The starting design is a helical minibinder of 92 residues, set against a bacterial sulfurtransferase. Every structure and every verdict on binding here is a computed prediction, not a measurement.

Target sequence: MDVIETDAEGYLRDLSQWSRDVAKRIARDAGVTLGPDHWRLIGVVRDFYGETGVSPAMRPLVKLARERLGDEFGSSIALMRLFPGNPAKLVAKVGGLPRPTNCL

Starting binder sequence: SILERVVLRVLRELERQGVVAAEVVERMLRWVRRFFRRFGRGFTPRDQKDIIIQRAKTVHAEYVRRHGLPPELVDRDVRRFKDATLREMRRQ

Predicted structure:
């Protein structure tokens, strides 16, 4: 499909249309080239969403990354190097997931 | 865990009082039990509360949208859930 609909912030309107090619397009628009470590983190977040229905906020994201990918992923700085600015929002967007909502 | 027991109790009490719709309570009860079974040891109580509140917002928003209710009810009802949970945690 040549046309993928996103909202004004770049999130997919229909999450079922996500693919690795869609992820690459969303990431490129945000200035990110996806490498192996990016795909590992995307996988962690997509698995968590599939299990819980929640896109993790930053603190849970750091803990998930540490637990599943190792200590080198377990800091805000490490995640910002992969997804600059707001890693929790950007990884959810690239991963075809809803924006995380911070309730506290 | 204490947090799981408290959250389940609060959801049932809010349903009994008629403050939260039975559909919302049923969805939250099922989700909370599954969440603690799968992730109860993986997060601190603070993170568990944050994740539960994120889910509550989603469940309430879906209910409000589906029934054509005012969107401001989401924040009100989530706040009531948070406050009731805090009060019950203090009693532990």
């Amino acid at each position: 499909m040549d046309v993928i609909e996103t909202d004004a912030e770049g999130y997919l309107r229909d999450l079922s249309q996500w693919s690795r090619d869609v992820a690459k397009r969303i990431a490129r628009d945000a200035g990110v080239t996806l490498g192996p470590d990016h795909w590992r983190l995307i996988g962690v977040v997509r698995d968590f969403y599939g299990e819980t229905g929640v896109s993790p906020a930053m603190r849970p994201l750091v803990k998930l990354a540490r637990e599943r990918l190792g200590d080198e992923f377990g800091s805000s700085i490490a995640l910002m190097r992969l997804f600059p600015g707001n890693p929790a929002k950007l990884v959810a967007k690239v991963g075809g997931l809803p924006r995380p909502t911070n309730c506290l | 865990s204490i947090l799981e027991r408290v959250v389940l109790r609060v959801l049932r009490e809010l349903e009994r009082q008629g403050v939260v719709a039975a559909e919302v309570v049923e969805r939250m009860l099922r989700w909370v039990r599954r969440f603690f079974r799968r992730f109860g040891r993986g997060f601190t109580p603070r993170d568990q509360k944050d994740i539960i509140i994120q889910r509550a917002k989603t469940v309430h928003a879906e209910y409000v949208r589906r029934h054509g209710l005012p969107p401001e009810l989401v924040d009100r009802d989530v706040r009531r859930f948070k406050d009731a949970t805090l009060r019950e945690m203090r009693r532990q």

The binder meets the target with helix 2, helix 3 and the loop between them. On helix 2, W31 rests on target T52 and hydrogen-bonds to its backbone, R38 forms a salt bridge with target E51, and F39 lies against target F48, E51 and T52. The binder's loop places F43 on target F48, P60 and L64. On helix 3, D47 pairs with target R59 and K63, and D50 with target R59, while binder R46 brings a like charge near that same arginine. Binder I51 covers target V54 and P60, and binder Q54 touches target V54 and hydrogen-bonds to the backbone of target S55.

All substitutions are in the binder. Each mutant is compared with its parent, the best design up to that point.

## Mutant 1

For the variant with W to S at position 31, T to D at position 44 and D to E at position 50, predicted binding is worse. No reliable pose emerges, so the new contacts are unknown. Serine is too small to cover target T52 as tryptophan does, which may contribute, but the substitutions cannot be separated.

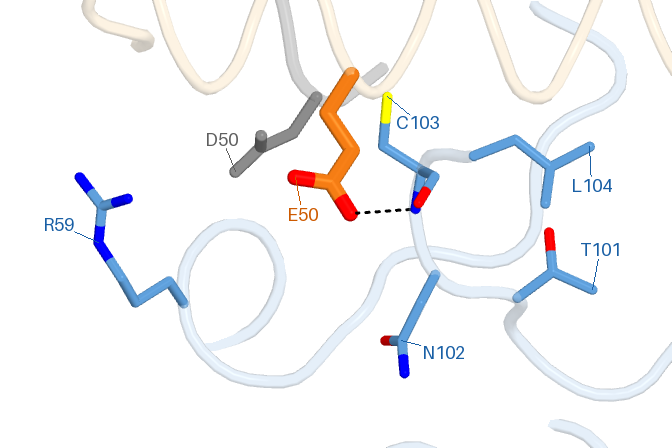
D to E at position 50, with the old side chain in gray, the new one in orange, and target R59, T101, N102, C103 and L104 in blue. In every panel, a dashed line is a polar contact in that particular model; the text goes by what most predictions agree on, which may be fewer bonds.

## Mutant 2

If F is changed to R at position 39, binding is expected to be poorer. The mutant cannot be placed with confidence. A reasonable inference is that a long, charged side chain fits badly where the phenyl ring lies against target F48, E51 and T52.

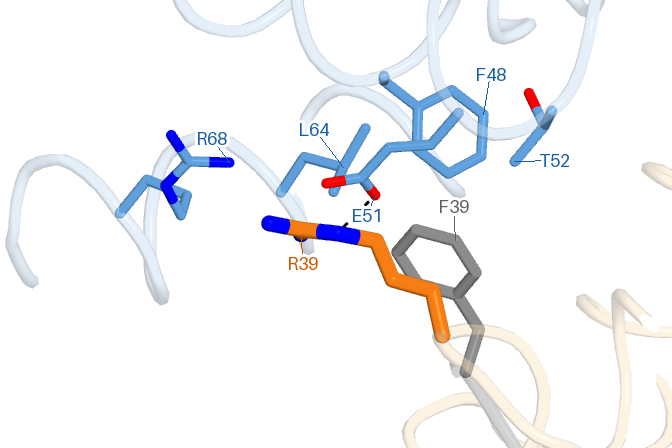
F to R at position 39, with target F48, E51 and T52.

## Mutant 3

Combining F to L at position 35, D to E at position 50 and K to R at position 57 is a large loss for predicted binding. In the parent, F35 only grazes target T52 and K57 only grazes target N102, whereas D50 pairs with target R59. The longer acid, shared with mutant 1, is a suspect, but it is not isolated and the mutant's pose is uncertain.

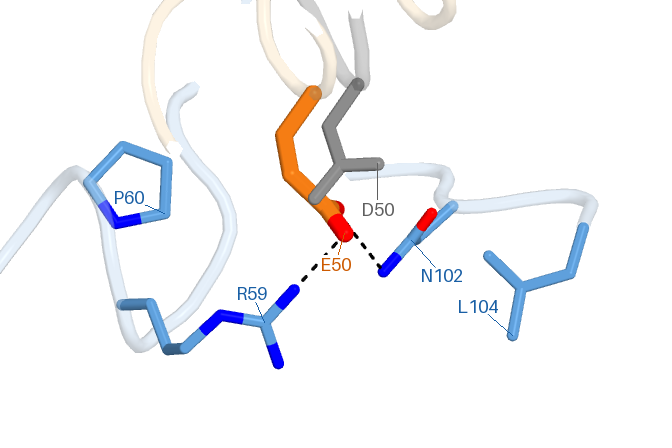
D to E at position 50, with target R59, P60, N102 and L104.

## Mutant 4

The prediction for G to L at position 42, in short: much better binding. Glycine, at the end of helix 2, makes no lasting contact. Leucine reaches target K63, L64 and E67, probably burying nonpolar surface on that leucine and on the carbon stems of its charged neighbours. Binder F43 moves from target L64 to K63, and binder Q54 loses its hydrogen bond to target S55. This mutant becomes the parent.

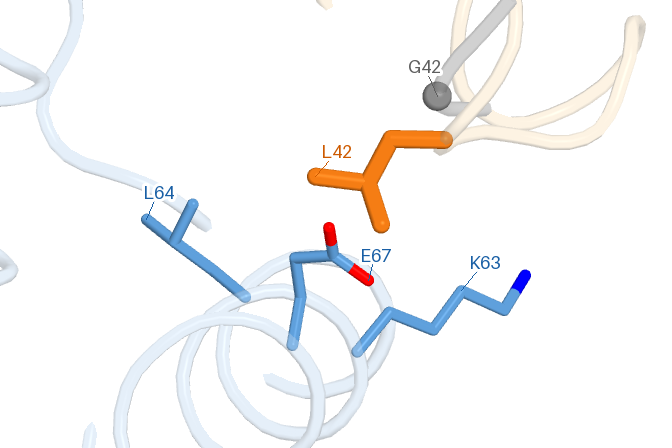
G to L at position 42, with target K63, L64 and E67.

## Mutant 5

The variant with F to Y at position 39, F to P at position 43 and I to M at position 51 is modelled as a far worse binder than the parent. All three original residues lie on the nonpolar patch formed by target F48, V54 and P60. Proline removes an aromatic ring and constrains the loop, a plausible cause, though there is no dependable pose to confirm it.

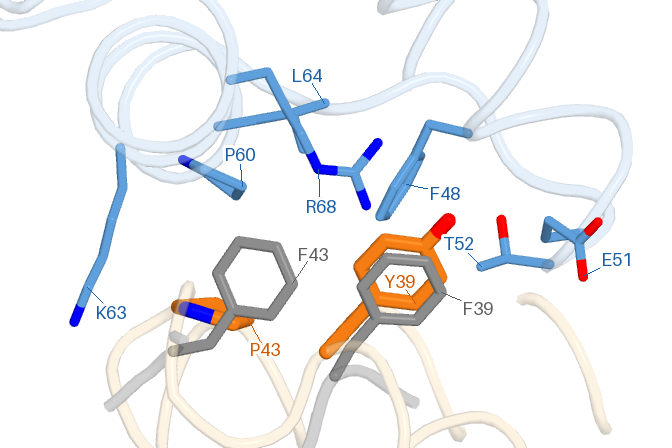
F to Y at position 39 and F to P at position 43, with target F48, E51, T52, P60 and K63.

## Mutant 6

R to K at position 34 registers no predicted change from the parent. Either side chain only brushes target E51, and the positive charge is retained. The substitution is not carried forward.

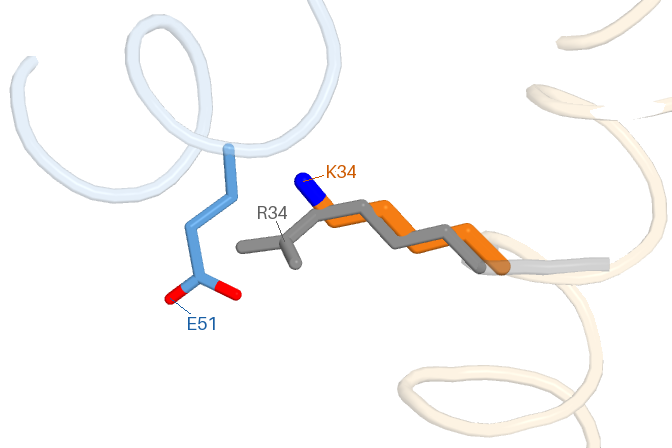
R to K at position 34, with target E51.

## Mutant 7

For the variant with T to D at position 44, computed binding is about the same. Threonine hardly reaches target K63, whereas aspartate forms a salt bridge with it, and binder Q54 gains contact with target T101. An exposed ion pair may do little more than repay the cost of displacing water. The parent keeps T44.

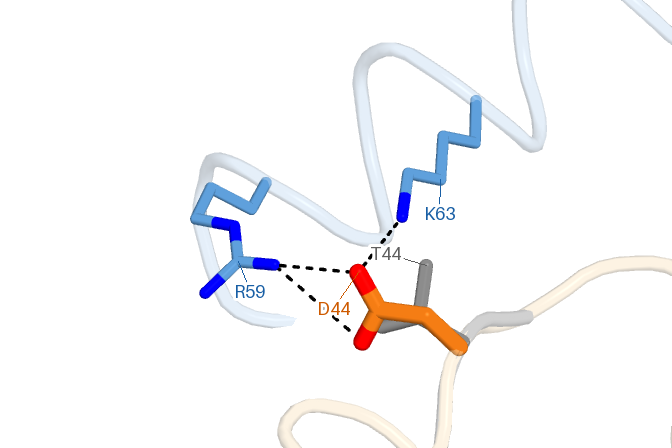
T to D at position 44, with target R59 and K63.

## Mutant 8

If F is changed to Y at position 39, binding is expected to be comparable. The ring stays on target F48 and T52, and a hydrogen bond replaces the packing against target E51. The parent is retained, and the loss in mutant 5 now points toward position 43, position 51 or the combination.

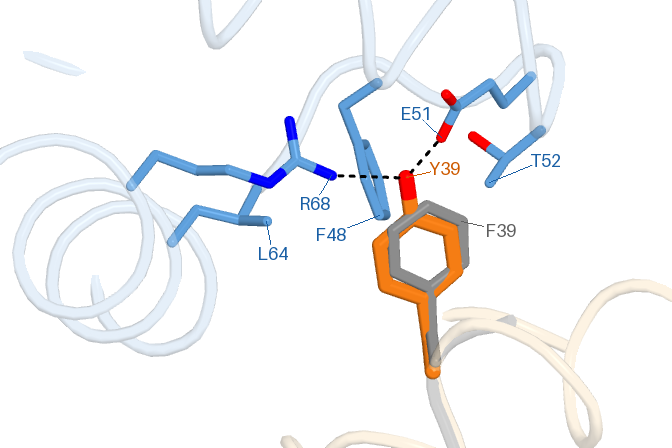
F to Y at position 39, with target F48, E51 and T52.

## Mutant 9

D to P at position 47 is a large loss for modelled binding. Aspartate lies against target R59 and P60 and pairs with target R59 and K63; proline meets only target L104. The binder shifts, its F43 leaving target K63 and its R41 pairing with target E67. Proline also lacks a backbone NH and may distort helix 3.

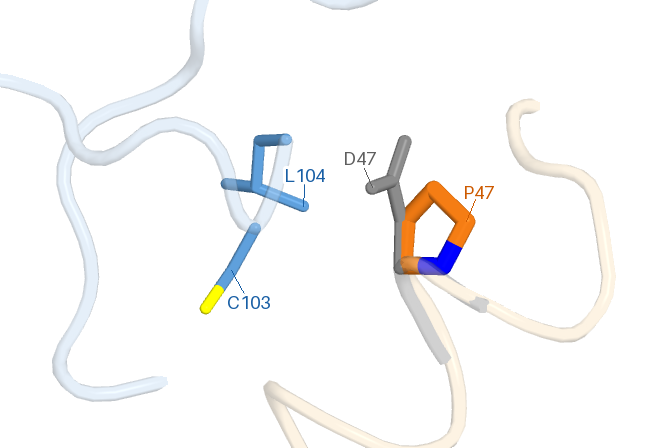
D to P at position 47, with the old binder laid onto the new pose beside target C103 and L104.

## Mutant 10

The prediction for D to Y at position 47, in short: little change. The salt bridges at this position disappear and the pose shifts, but tyrosine holds target P60, reaches target L104 and hydrogen-bonds to its backbone. Binder W31 moves its hydrogen bonding from target T52 to E51. The new contacts seem to offset the lost ones, so an acid is not essential here. The parent keeps D47.

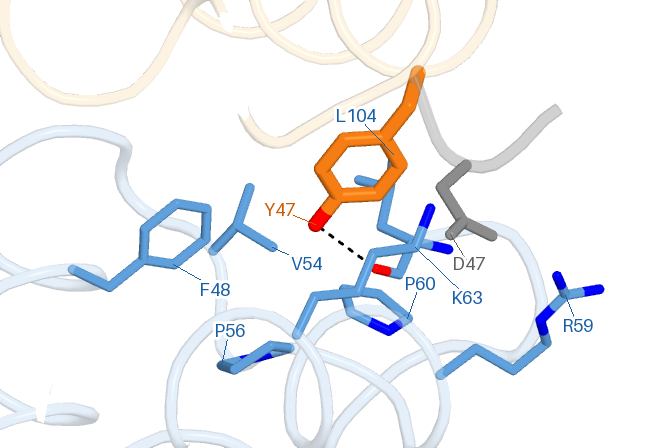
D to Y at position 47, with target R59, P60, K63 and L104.

## Mutant 11

The variant with L to R at position 42, D to M at position 47 and I to Q at position 51 is predicted to bind far worse than the parent. Arginine trades leucine's packing for a salt bridge with target E67. Methionine lies along target R59, P60 and K63 without pairing charges. Glutamine leaves target V54 and P60 for F48 and P56, and hydrogen-bonds to the target backbone at S55 and A57. Together, the new contacts apparently fail to replace the old.

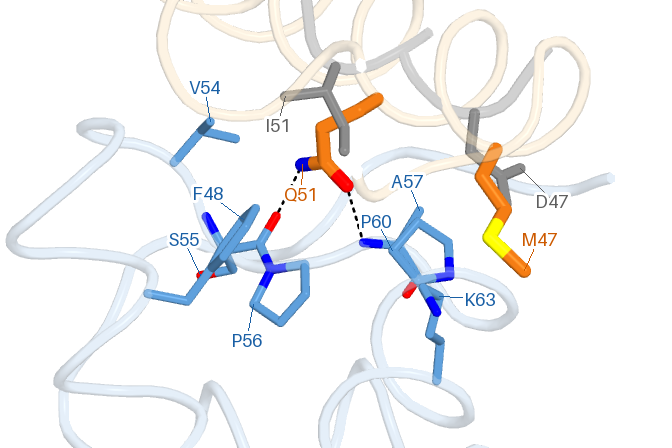
I to Q at position 51 and D to M at position 47, with target F48, V54, S55, P56, A57, P60 and K63.

## Mutant 12

D to G at position 47 registers a steep predicted decline from the parent. Glycine gives up target R59, P60 and K63 and only skims target C103 and L104. The pose shifts, pulling binder W31 off target T52 and binder L42 off target E67. Taken with proline and tyrosine, this suggests that the position needs a side chain able to hold target P60 and add a polar contact.

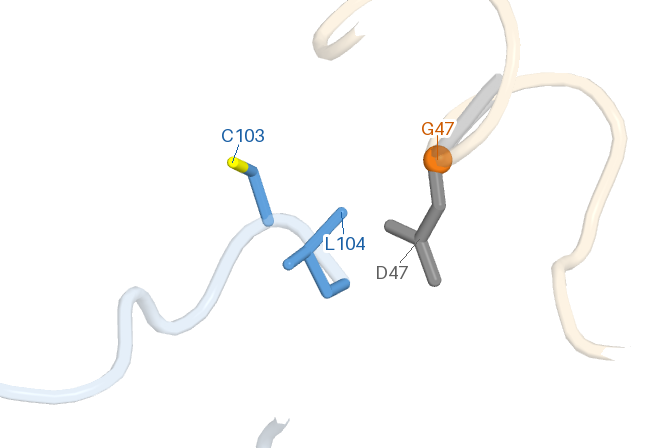
D to G at position 47, with the old binder laid onto the new pose beside target C103 and L104.

## Mutant 13

For the variant with R to H at position 34, R to N at position 38 and L to W at position 42, predicted binding is much worse. Histidine gains hydrogen bonding to target E51, while asparagine loses a marginal contact with it. Tryptophan keeps target L64 but exchanges target K63 and E67 for R68. It may be too bulky for the leucine site, although its effect is not isolated.

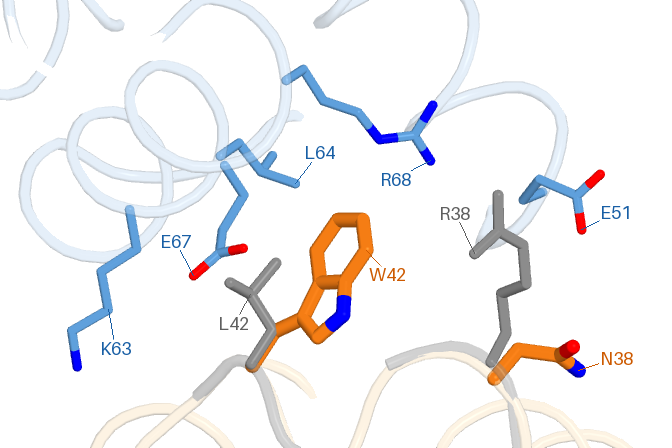
L to W at position 42 and R to N at position 38, with target E51, K63, L64, E67 and R68.

## Mutant 14

If V to F at position 20, T to D at position 44 and I to L at position 53 are made together, binding is expected to be better. Position 20 stays off the interface, aspartate pairs with target K63, and leucine makes a new contact with target C103. Binder K57 also reaches target C103, binder K82 meets target L104, and binder F43 regains target L64. Since D44 alone is neutral, packing on the target's C-terminal tail is a plausible source of the gain, but no single substitution can be credited. This mutant becomes the parent.

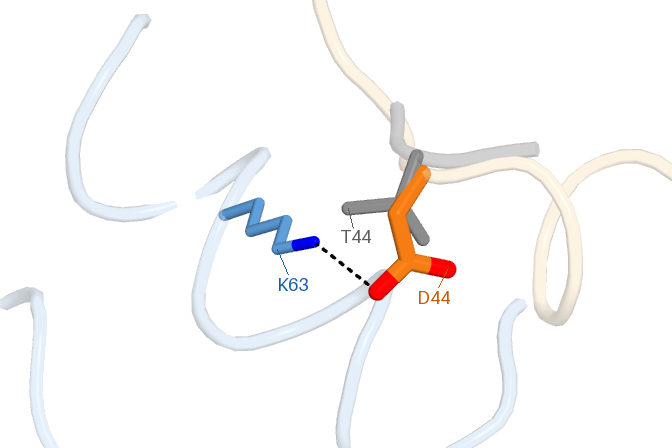
T to D at position 44, with target K63.

## Mutant 15

F to S at position 39 is neutral for predicted binding. Serine still touches target F48, loses target T52 and hydrogen-bonds to target E51. Binder R38 loses its salt bridge to that glutamate, and binder L42 loses target K63 and L64. Hydrogen bonding may compensate, so the earlier arginine result probably reflects more than a missing ring. The parent keeps F39.

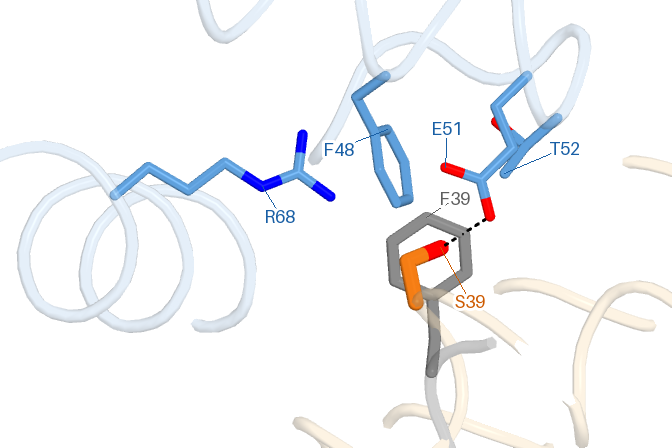
F to S at position 39, with target F48, E51, T52 and R68.

## Mutant 16

The prediction for W to Q at position 31, L to Q at position 42 and K to F at position 82, in short: much worse binding. Binder Q31 lets go of target T52, binder Q42 retains only target E67, and phenylalanine touches target L104 as lysine does. Lost nonpolar packing along helix 2 is the likeliest explanation, though its division between positions 31 and 42 is unknown.

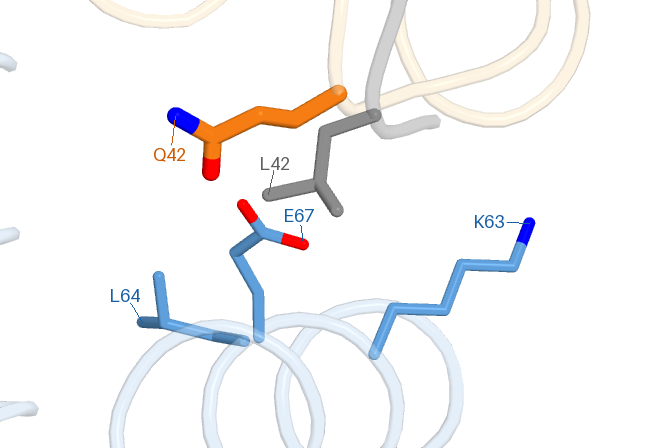
L to Q at position 42, with target K63, L64 and E67.

## Mutant 17

The variant with K to L at position 49 is modelled as a better binder than the parent. Lysine has no stable contact, whereas leucine settles against target L104. Binder D50 now meets target N102 and hydrogen-bonds to the backbone of target C103 and L104, while binder D47 loses its salt bridge to target K63. The leucine pairing probably helps seat the target's tail along helix 3. The substitution is carried forward.

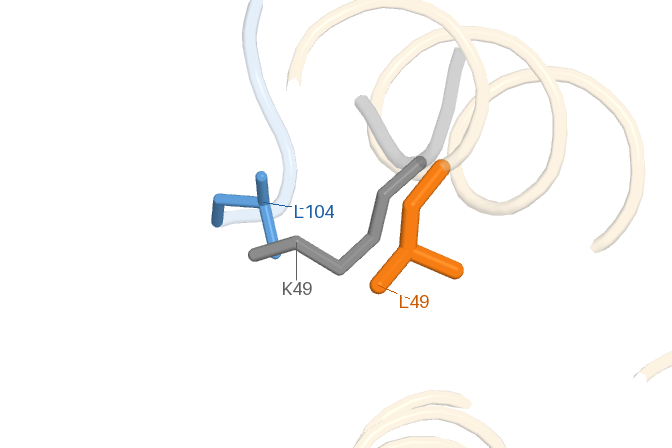
K to L at position 49, with target L104.

## The resulting design

Mutant 17 is the best overall, with a confidently modelled interface and far better predicted binding than the start. It carries V to F at position 20, G to L at position 42, T to D at position 44, K to L at position 49 and I to L at position 53.

Final binder sequence: SILERVVLRVLRELERQGVFAAEVVERMLRWVRRFFRRFGRLFDPRDQLDIILQRAKTVHAEYVRRHGLPPELVDRDVRRFKDATLREMRRQ

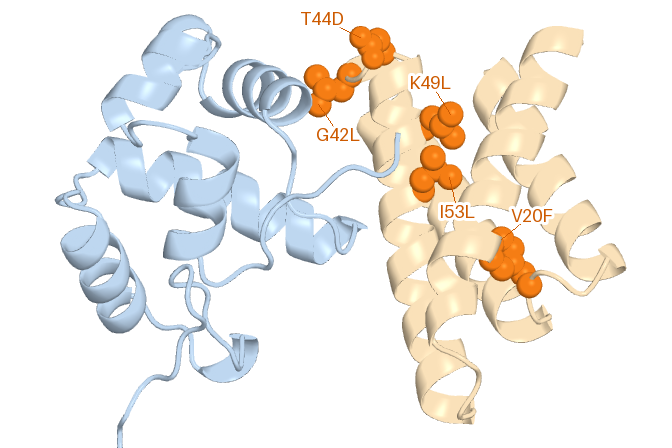
The whole final complex, with the target in pale blue, the binder in pale orange and the side chains that differ from the start as orange spheres.

The predictions favor a binder that covers target F48, V54 and P60, here with F39, F43 and I51, and extends nonpolar packing outward from them. The clearest gains come from leucine at position 42, against target K63, L64 and E67, and leucine at position 49, against target L104. Binder L53 and K82 also touch the target's tail, binder D50 and Q54 hydrogen-bond to it, and binder W31 holds target T52, although their separate contributions are untested. Position 47 is best served by aspartate or tyrosine, each combining contact with target P60 and a polar interaction. Position 39 accepts phenylalanine, tyrosine or serine.

The predictions disfavor arginine at position 39 and glycine or proline at position 47. Combined substitutions give weaker grounds for avoiding polar or oversized residues at position 42, proline at position 43, glutamate at position 50, and replacement of binder W31 or I51. An added salt bridge or hydrogen bond does little by itself in these models, which favor well-fitted nonpolar side chains at the edges of the existing interface.